User: The target is a DUF2795 domain-containing protein from Pararobbsia.

Target sequence: MSDHRDKRASRPAHSSASRGTRLPNPIEVQKALGGLAYPASKRALVECARARGAKHEIVSTLDQLPDGDYVGPAAISRAMGKLWH

Starting nanobody sequence: DVQLVESGGGSVQAGGSLRLSCAASGKTFSIHAMGWFRQAPGKEREGVAAGMTGGGLTYYADSVKGRFTVSLDNAENTVYLQMNSLKPEDTALYYCAASDFPGFLTPDREFYDYWGQGTQVTVSS

Predicted starting complex, target first:
Amino acid sequence: MSDHRDKRASRPAHSSASRGTRLPNPIEVQKALGGLAYPASKRALVECARARGAKHEIVSTLDQLPDGDYVGPAAISRAMGKLWH
Amino acid sequence: DVQLVESGGGSVQAGGSLRLSCAASGKTFSIHAMGWFRQAPGKEREGVAAGMTGGGLTYYADSVKGRFTVSLDNAENTVYLQMNSLKPEDTALYYCAASDFPGFLTPDREFYDYWGQGTQVTVSS
Repeated sequence: MSDHRDKRASRPAHSSASRGTRLPNPIEVQKALGGLAYPASKRALVECARARGAKHEIVSTLDQLPDGDYVGPAAISRAMGKLWH
Repeated sequence: DVQLVESGGGSVQAGGSLRLSCAASGKTFSIHAMGWFRQAPGKEREGVAAGMTGGGLTYYADSVKGRFTVSLDNAENTVYLQMNSLKPEDTALYYCAASDFPGFLTPDREFYDYWGQGTQVTVSS
């Protein structure tokens, strides 16, 4: 009962997306965002990762981050950790 | 823990102005962002404006850009919302909110851990 709140009904669930909701390798994320100027929007993170040729899983994970402005890599790591929960 | 108390709500004619204030007390050293959300009847609570306590970043919803100004007084642990050129569509219960999530400014309510009880703003045509 406590985990069956109806709020979950508005979010699509796909078996093919299960890997994209896991924490990626922090070193791969760091490499994907090399040279990025901060503060950066979520869109800027995704664009940087794509331009650097990051794996599809890395780009997808960045795209799932909350909208907002990130002041540095530590904030990105914290936001990814919050998604894990 | 952290308590937030809003003031400054009220009724005003369209085109008018109001200034909201929100004072934080308690363990305020952990607050990294403060801001304002609003909820109109039948609608979801939405982010209106927010700022980093360390400065440098602000957020405004598109519907309020150019009309509303958020400001923070770190010495007083207080956030303000100056609301100008008010429209009937701005009628809502306005909530002060604070986040202890460092390095990130967002309109996403899930990142705000502390909330006031709200102050009503009513804009008549």

Model: All structures and binding effects here are predictions, with no binder made or tested in a lab.

User: Numbering the nanobody sequentially, what does T106N in CDR3 do?

Model: It underperforms the starting design in silico by a wide margin. Binder T106 hydrogen-bonds to the backbone of target D67, whereas the variant has no reliable binding pose. Asparagine can also form hydrogen bonds, but its amide may reach too far to replace threonine's hydroxyl.

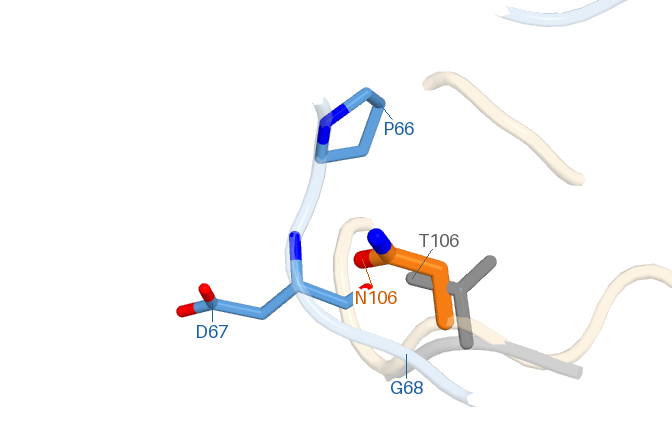
T106N is overlaid on the earlier pose near target P66, D67 and G68, with the old side chain gray, the new one orange and target residues blue. Each close-up shows one of several predicted models, with close polar atoms joined by dashes; the description keeps to bonds found in a majority of the models.

User: What about L57F in CDR2 with G103S in CDR3?

Model: The pair heavily underperforms in silico and cannot be placed with confidence. In the starting design, L57 rests against target P39 and D69, and G103 makes a backbone-to-backbone hydrogen bond with target V71. Both mutations add bulk, and either could be responsible.

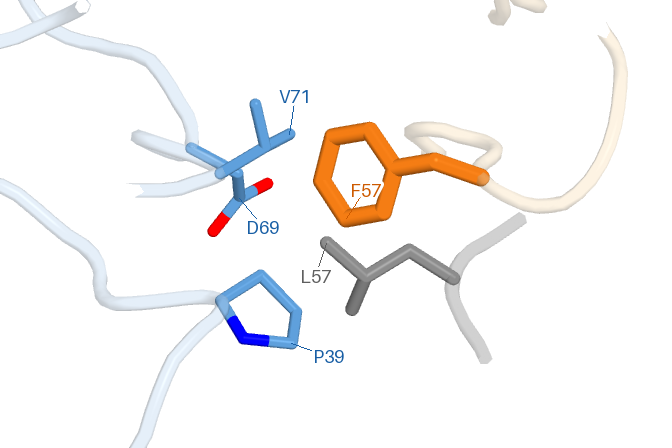
L57F is shown with target P39, D69 and V71.

User: And F101P in CDR3?

Model: This variant underperforms badly in silico. Binder F101 lies against R78, A79 and K82 on a target helix, and with proline no convincing pose emerges. Proline removes the aromatic surface and constrains the backbone, both plausible costs.

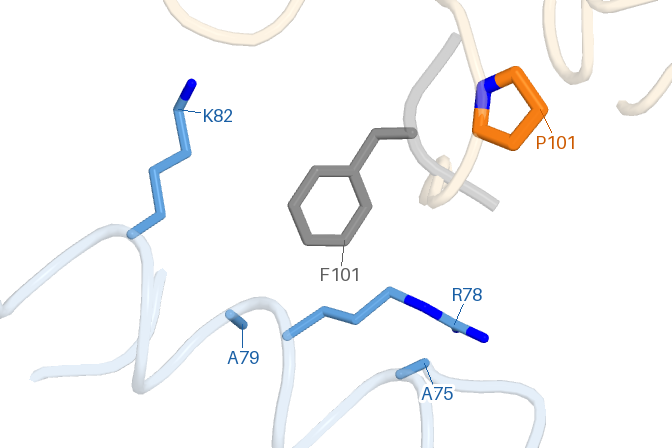
F101P is overlaid on the earlier pose near target A75, R78, A79 and K82.

User: How does L57F fare with F104Y in CDR3?

Model: Together they underperform sharply in silico, leaving the pose uncertain. Binder F104 normally packs along the target loop from P66 to Y70. Tyrosine adds a hydroxyl there while position 57 grows beside target P39 and D69, so this variant cannot separate the two effects.

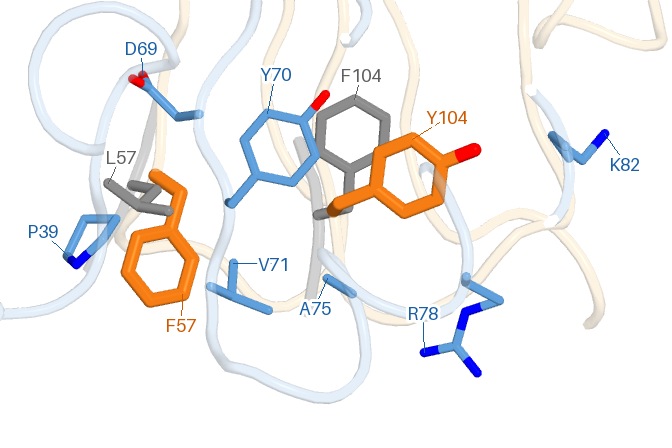
F104Y and L57F are shown with target P39, D69, Y70, V71, A75, R78 and K82.

User: What happens with P102E and F111W, both in CDR3?

Model: The variant outperforms the starting design in silico and becomes the running best. Like the proline, E102 packs against target R78 and hydrogen-bonds to it through the backbone. W111 keeps the phenylalanine's contacts with target P66 and K82 and adds A79 and L83, while binder M52 now meets target V71. The larger ring may cover more nonpolar surface, and glutamate may suit the nearby arginine, but neither mutation can be credited alone.

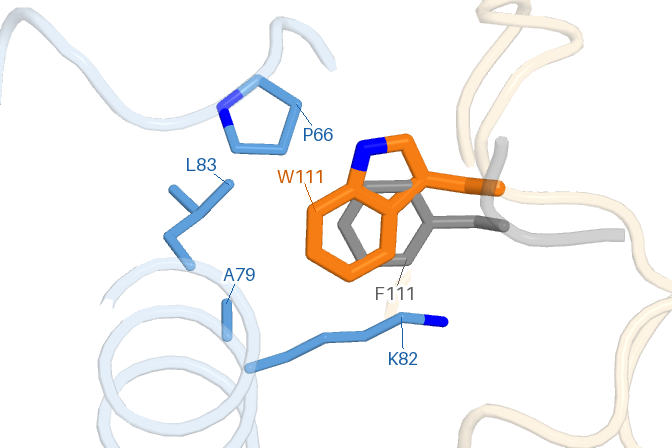
F111W is shown with target P66, A79, K82 and L83.

User: What does T106V do to that design?

Model: It underperforms the running best by a long way in silico, with no dependable pose. Valine has threonine's shape but lacks the hydroxyl that can bond to the backbone of target D67. Taken with T106N, this suggests that the site needs a polar group at just the right reach.

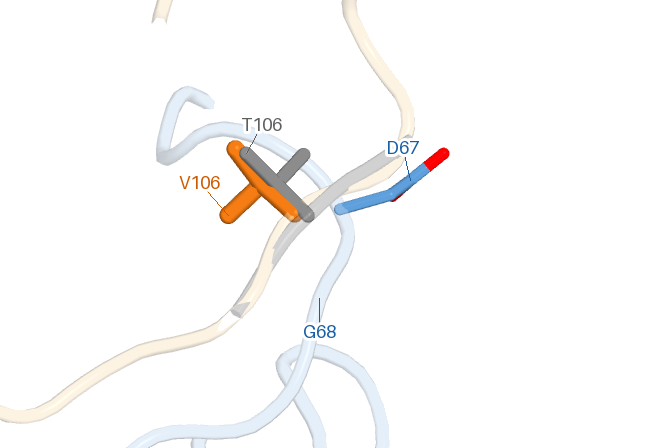
T106V is overlaid on the earlier pose near target D67 and G68.

User: And G103Y with F104A?

Model: In silico, these severely underperform, and the binder has no settled placement. Tyrosine adds a large ring where G103 bonds to the backbone of target V71, and alanine removes most of the side chain lying along target P66 to Y70. Crowding, lost packing or both could explain it.

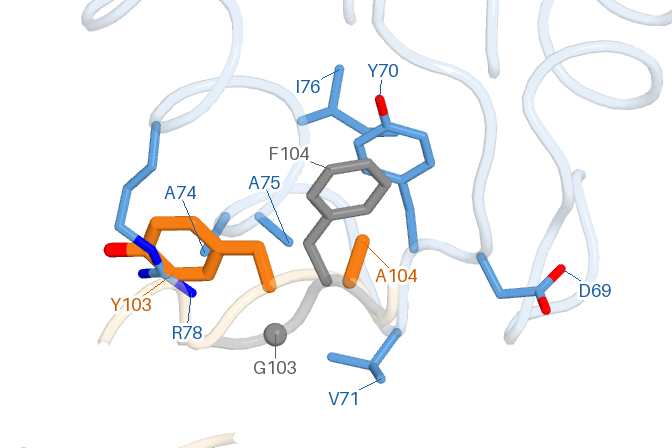
G103Y and F104A are overlaid on the earlier pose near target D69, Y70, V71, A74, A75, I76 and R78.

User: How about E102L?

Model: Leucine underperforms glutamate in silico. Both pack against target R78 and keep the backbone hydrogen bond, so the contacts do not explain the difference. A negative charge may be helpful near the arginine, although no salt bridge is predicted.

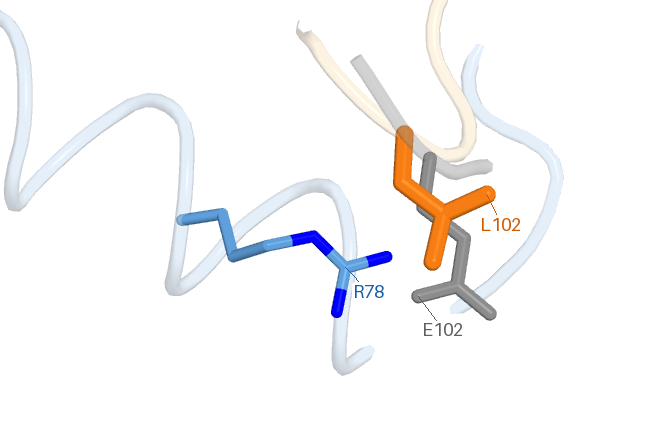
E102L is shown with target R78.

User: What does F104Y do by itself?

Model: It greatly underperforms in silico. The packing of F104 along target P66 to Y70 gives way to an uncertain pose. Since only a hydroxyl is added, the site probably lacks either room or a hydrogen-bond partner for it.

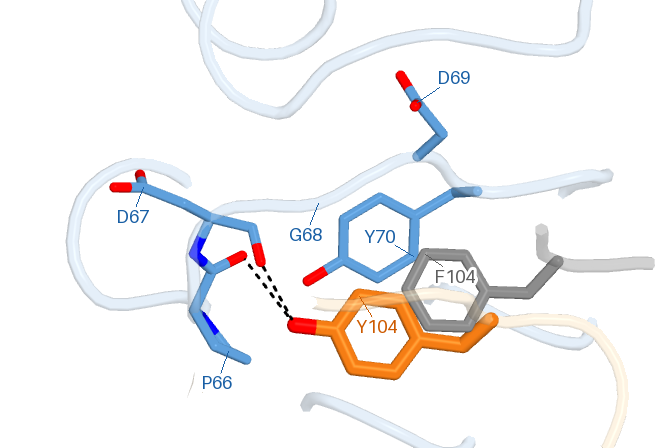
F104Y is shown with target P66, D67, G68, D69 and Y70.

User: And M52I in CDR2?

Model: The variant roughly ties with the running best in silico, so M52 stays. Methionine packs against target V71, whereas the shorter, branched isoleucine only grazes it. Binder W111 also loses its contact with target A79. Neither contact seems decisive.

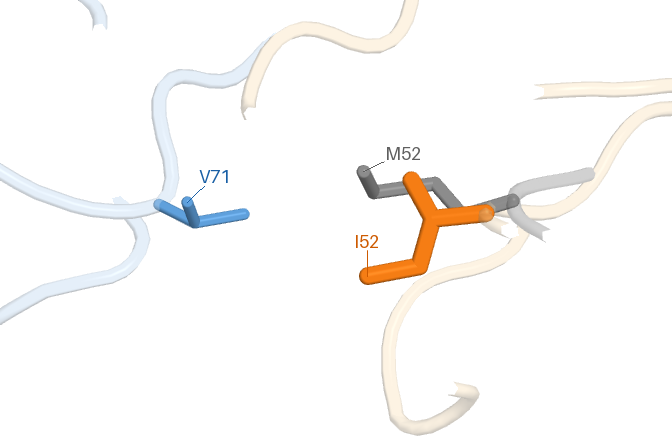
M52I is shown with target V71.

User: What about D113Y in CDR3?

Model: This one underperforms in silico. Binder D113 only brushes target K82, while Y113 packs against R8 and A9 near the target's N-terminus, and the pose shifts. The new contacts may draw the binder out of a better arrangement, or losing a negative charge near K82 may matter.

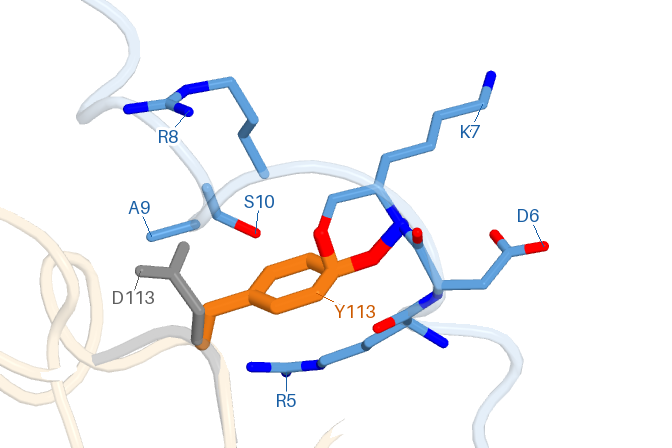
D113Y is shown with target R5, D6, K7, R8, A9 and S10, with the old binder overlaid on the new pose.

User: How does D100A in CDR3 fare?

Model: It outperforms the running best in silico and is carried forward. Neither aspartate nor alanine makes lasting contact with the target, and binder M52 loses its packing against target V71, so the contacts offer no explanation. Removing a charge beside binder F101 might help CDR3 settle into its bound shape.

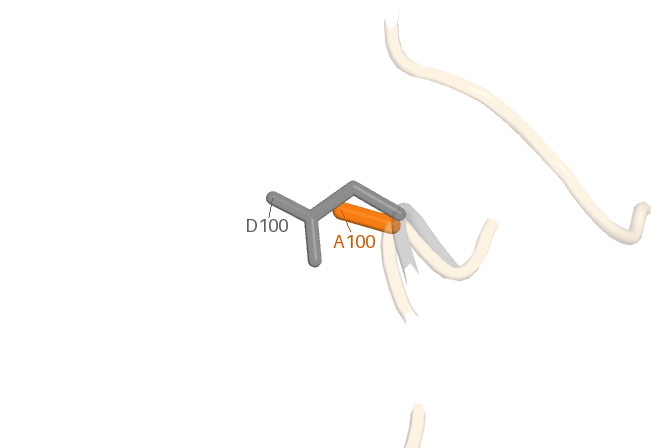
D100A is shown, with no target residue close enough to draw.

User: What about L57F with D108Y in CDR3?

Model: The combination underperforms drastically in silico and yields no trustworthy pose. In the running best, L57 sits against target P39 and D69, and D108 makes only glancing contact with target P66. Either new ring might crowd the interface.

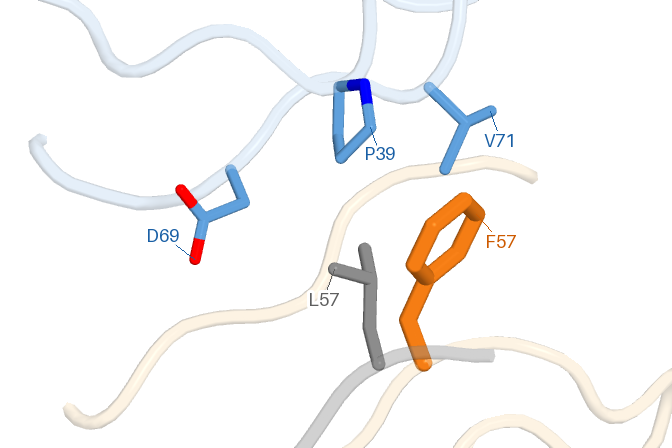
L57F is shown with target P39, D69 and V71.

User: And G103A with F104P?

Model: They underperform by a large margin in silico, with the binding pose unresolved. G103 and F104 belong to the stretch that runs along the target loop, bonding to V71 and packing from P66 to Y70. Replacing a flexible glycine and adding a rigid proline could distort that stretch, though their separate effects are unknown.

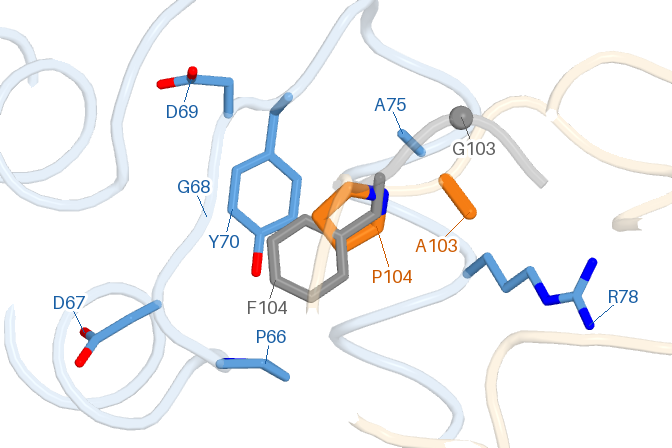
F104P and G103A are shown with target P66, D67, G68, D69, Y70, A75 and R78.

User: What does A33S in CDR1 do?

Model: It performs about the same as the running best in silico and is not kept. Neither residue consistently touches the target, which may be why the added hydroxyl matters so little.

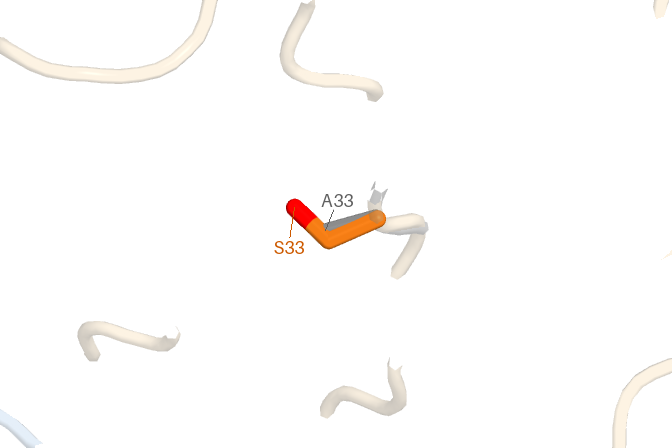
A33S is shown with the old binder overlaid on the new pose and no target residue close enough to draw.

User: How about L57F with F101H?

Model: This pair underperforms steeply in silico, and no clear pose is found. Histidine puts a smaller, more polar ring where F101 packs against target R78, A79 and K82, while phenylalanine enlarges the residue at target P39 and D69. Every variant with L57F has fared poorly, but each carries a second mutation, so its own effect remains open.

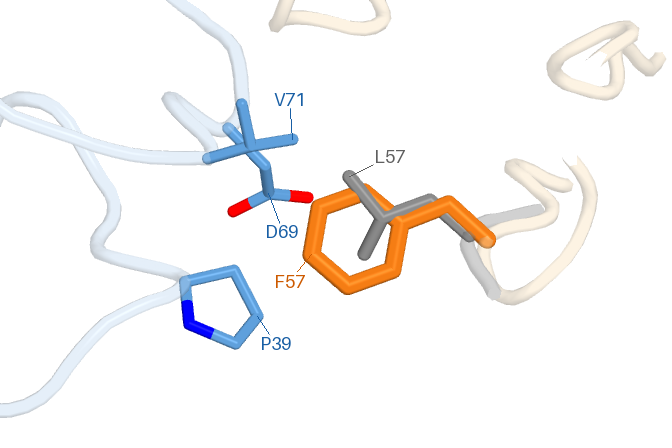
L57F is overlaid on the earlier pose near target P39, D69 and V71.

User: And F104M?

Model: Methionine outperforms phenylalanine in silico, making this the running best. The side chain's contacts narrow from the whole target stretch of P66 to Y70 to just P66 and Y70. Binder M52 regains target V71, and E102 stops packing against target R78. A flexible, nonpolar chain may fit this spot more comfortably than a rigid ring, which would also agree with the F104Y result.

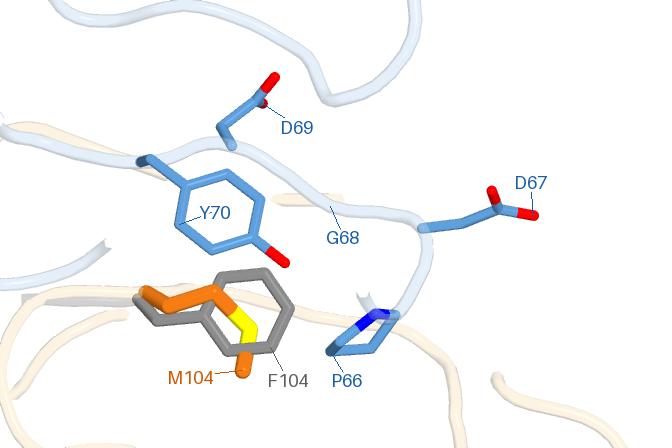
F104M is shown with target P66, D67, G68, D69 and Y70.

User: What about F29S in CDR1?

Model: The variant is about level with the running best in silico, and F29 is retained. Neither side chain has a persistent target contact, so even this large change in size and polarity appears to leave the interface unaffected.

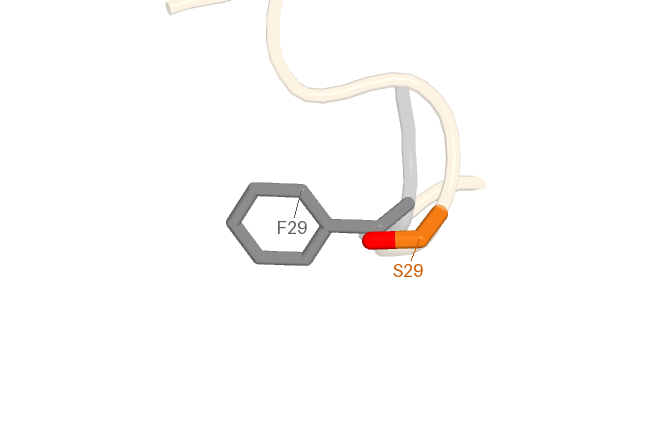
F29S is shown, with no target residue close enough to draw.

User: How does F101L fare?

Model: It underperforms the running best in silico. Leucine still packs against target R78 and A79 but no longer reaches K82. Binder E102 regains packing with R78 and binder D113 forms a salt bridge with K82, yet these do not make up the difference. Along with F101P, this suggests that the helix favors phenylalanine's broad, flat ring.

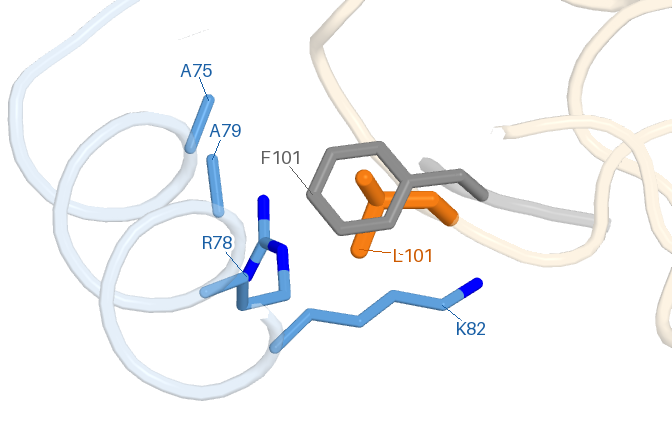
F101L is shown with target A75, R78, A79 and K82.

User: Which design is best overall?

Model: The one carrying D100A, P102E, F104M and F111W. It far outperforms the starting design in silico, and its interface is predicted with confidence.

Final sequence: DVQLVESGGGSVQAGGSLRLSCAASGKTFSIHAMGWFRQAPGKEREGVAAGMTGGGLTYYADSVKGRFTVSLDNAENTVYLQMNSLKPEDTALYYCAASAFEGMLTPDREWYDYWGQGTQVTVSS

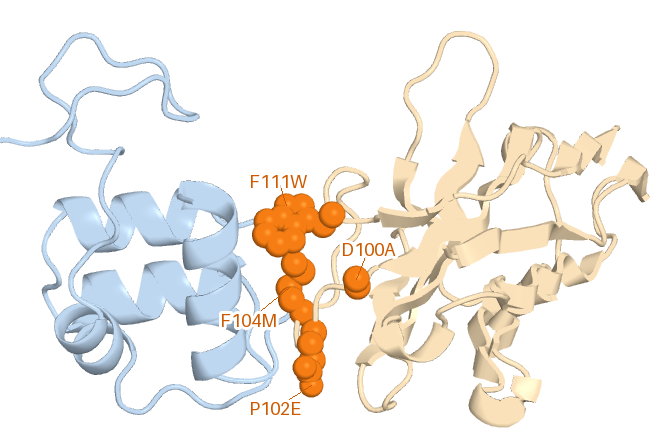
The whole final complex is shown with the target pale blue, the binder pale orange and the side chains that differ from the start as orange spheres.

User: What does this target want from a binder?

Model: The predictions favor a CDR3 that follows the target loop from P66 to V71. Binder G103 and L105 pair with the backbones of target V71 and D69, and T106 bonds to the backbone of D67, apparently through a precisely placed hydroxyl. Position 104 does best with flexible, nonpolar methionine against target P66 and Y70.

On the target helix, the predictions favor phenylalanine at binder position 101, across R78, A79 and K82. They also favor glutamate at 102 beside target R78 together with tryptophan at 111 over target P66, A79, K82 and L83. Alanine is preferred to aspartate at binder position 100, despite making no steady contact. In CDR2, L57 covers target P39 and D69, while M52's contact with target V71 seems dispensable.

The predictions argue against proline or leucine at binder position 101, leucine at 102, tyrosine at 104 or 113, and asparagine or valine at 106. Replacing L57 or G103 also looks risky, although that evidence comes only from paired mutations.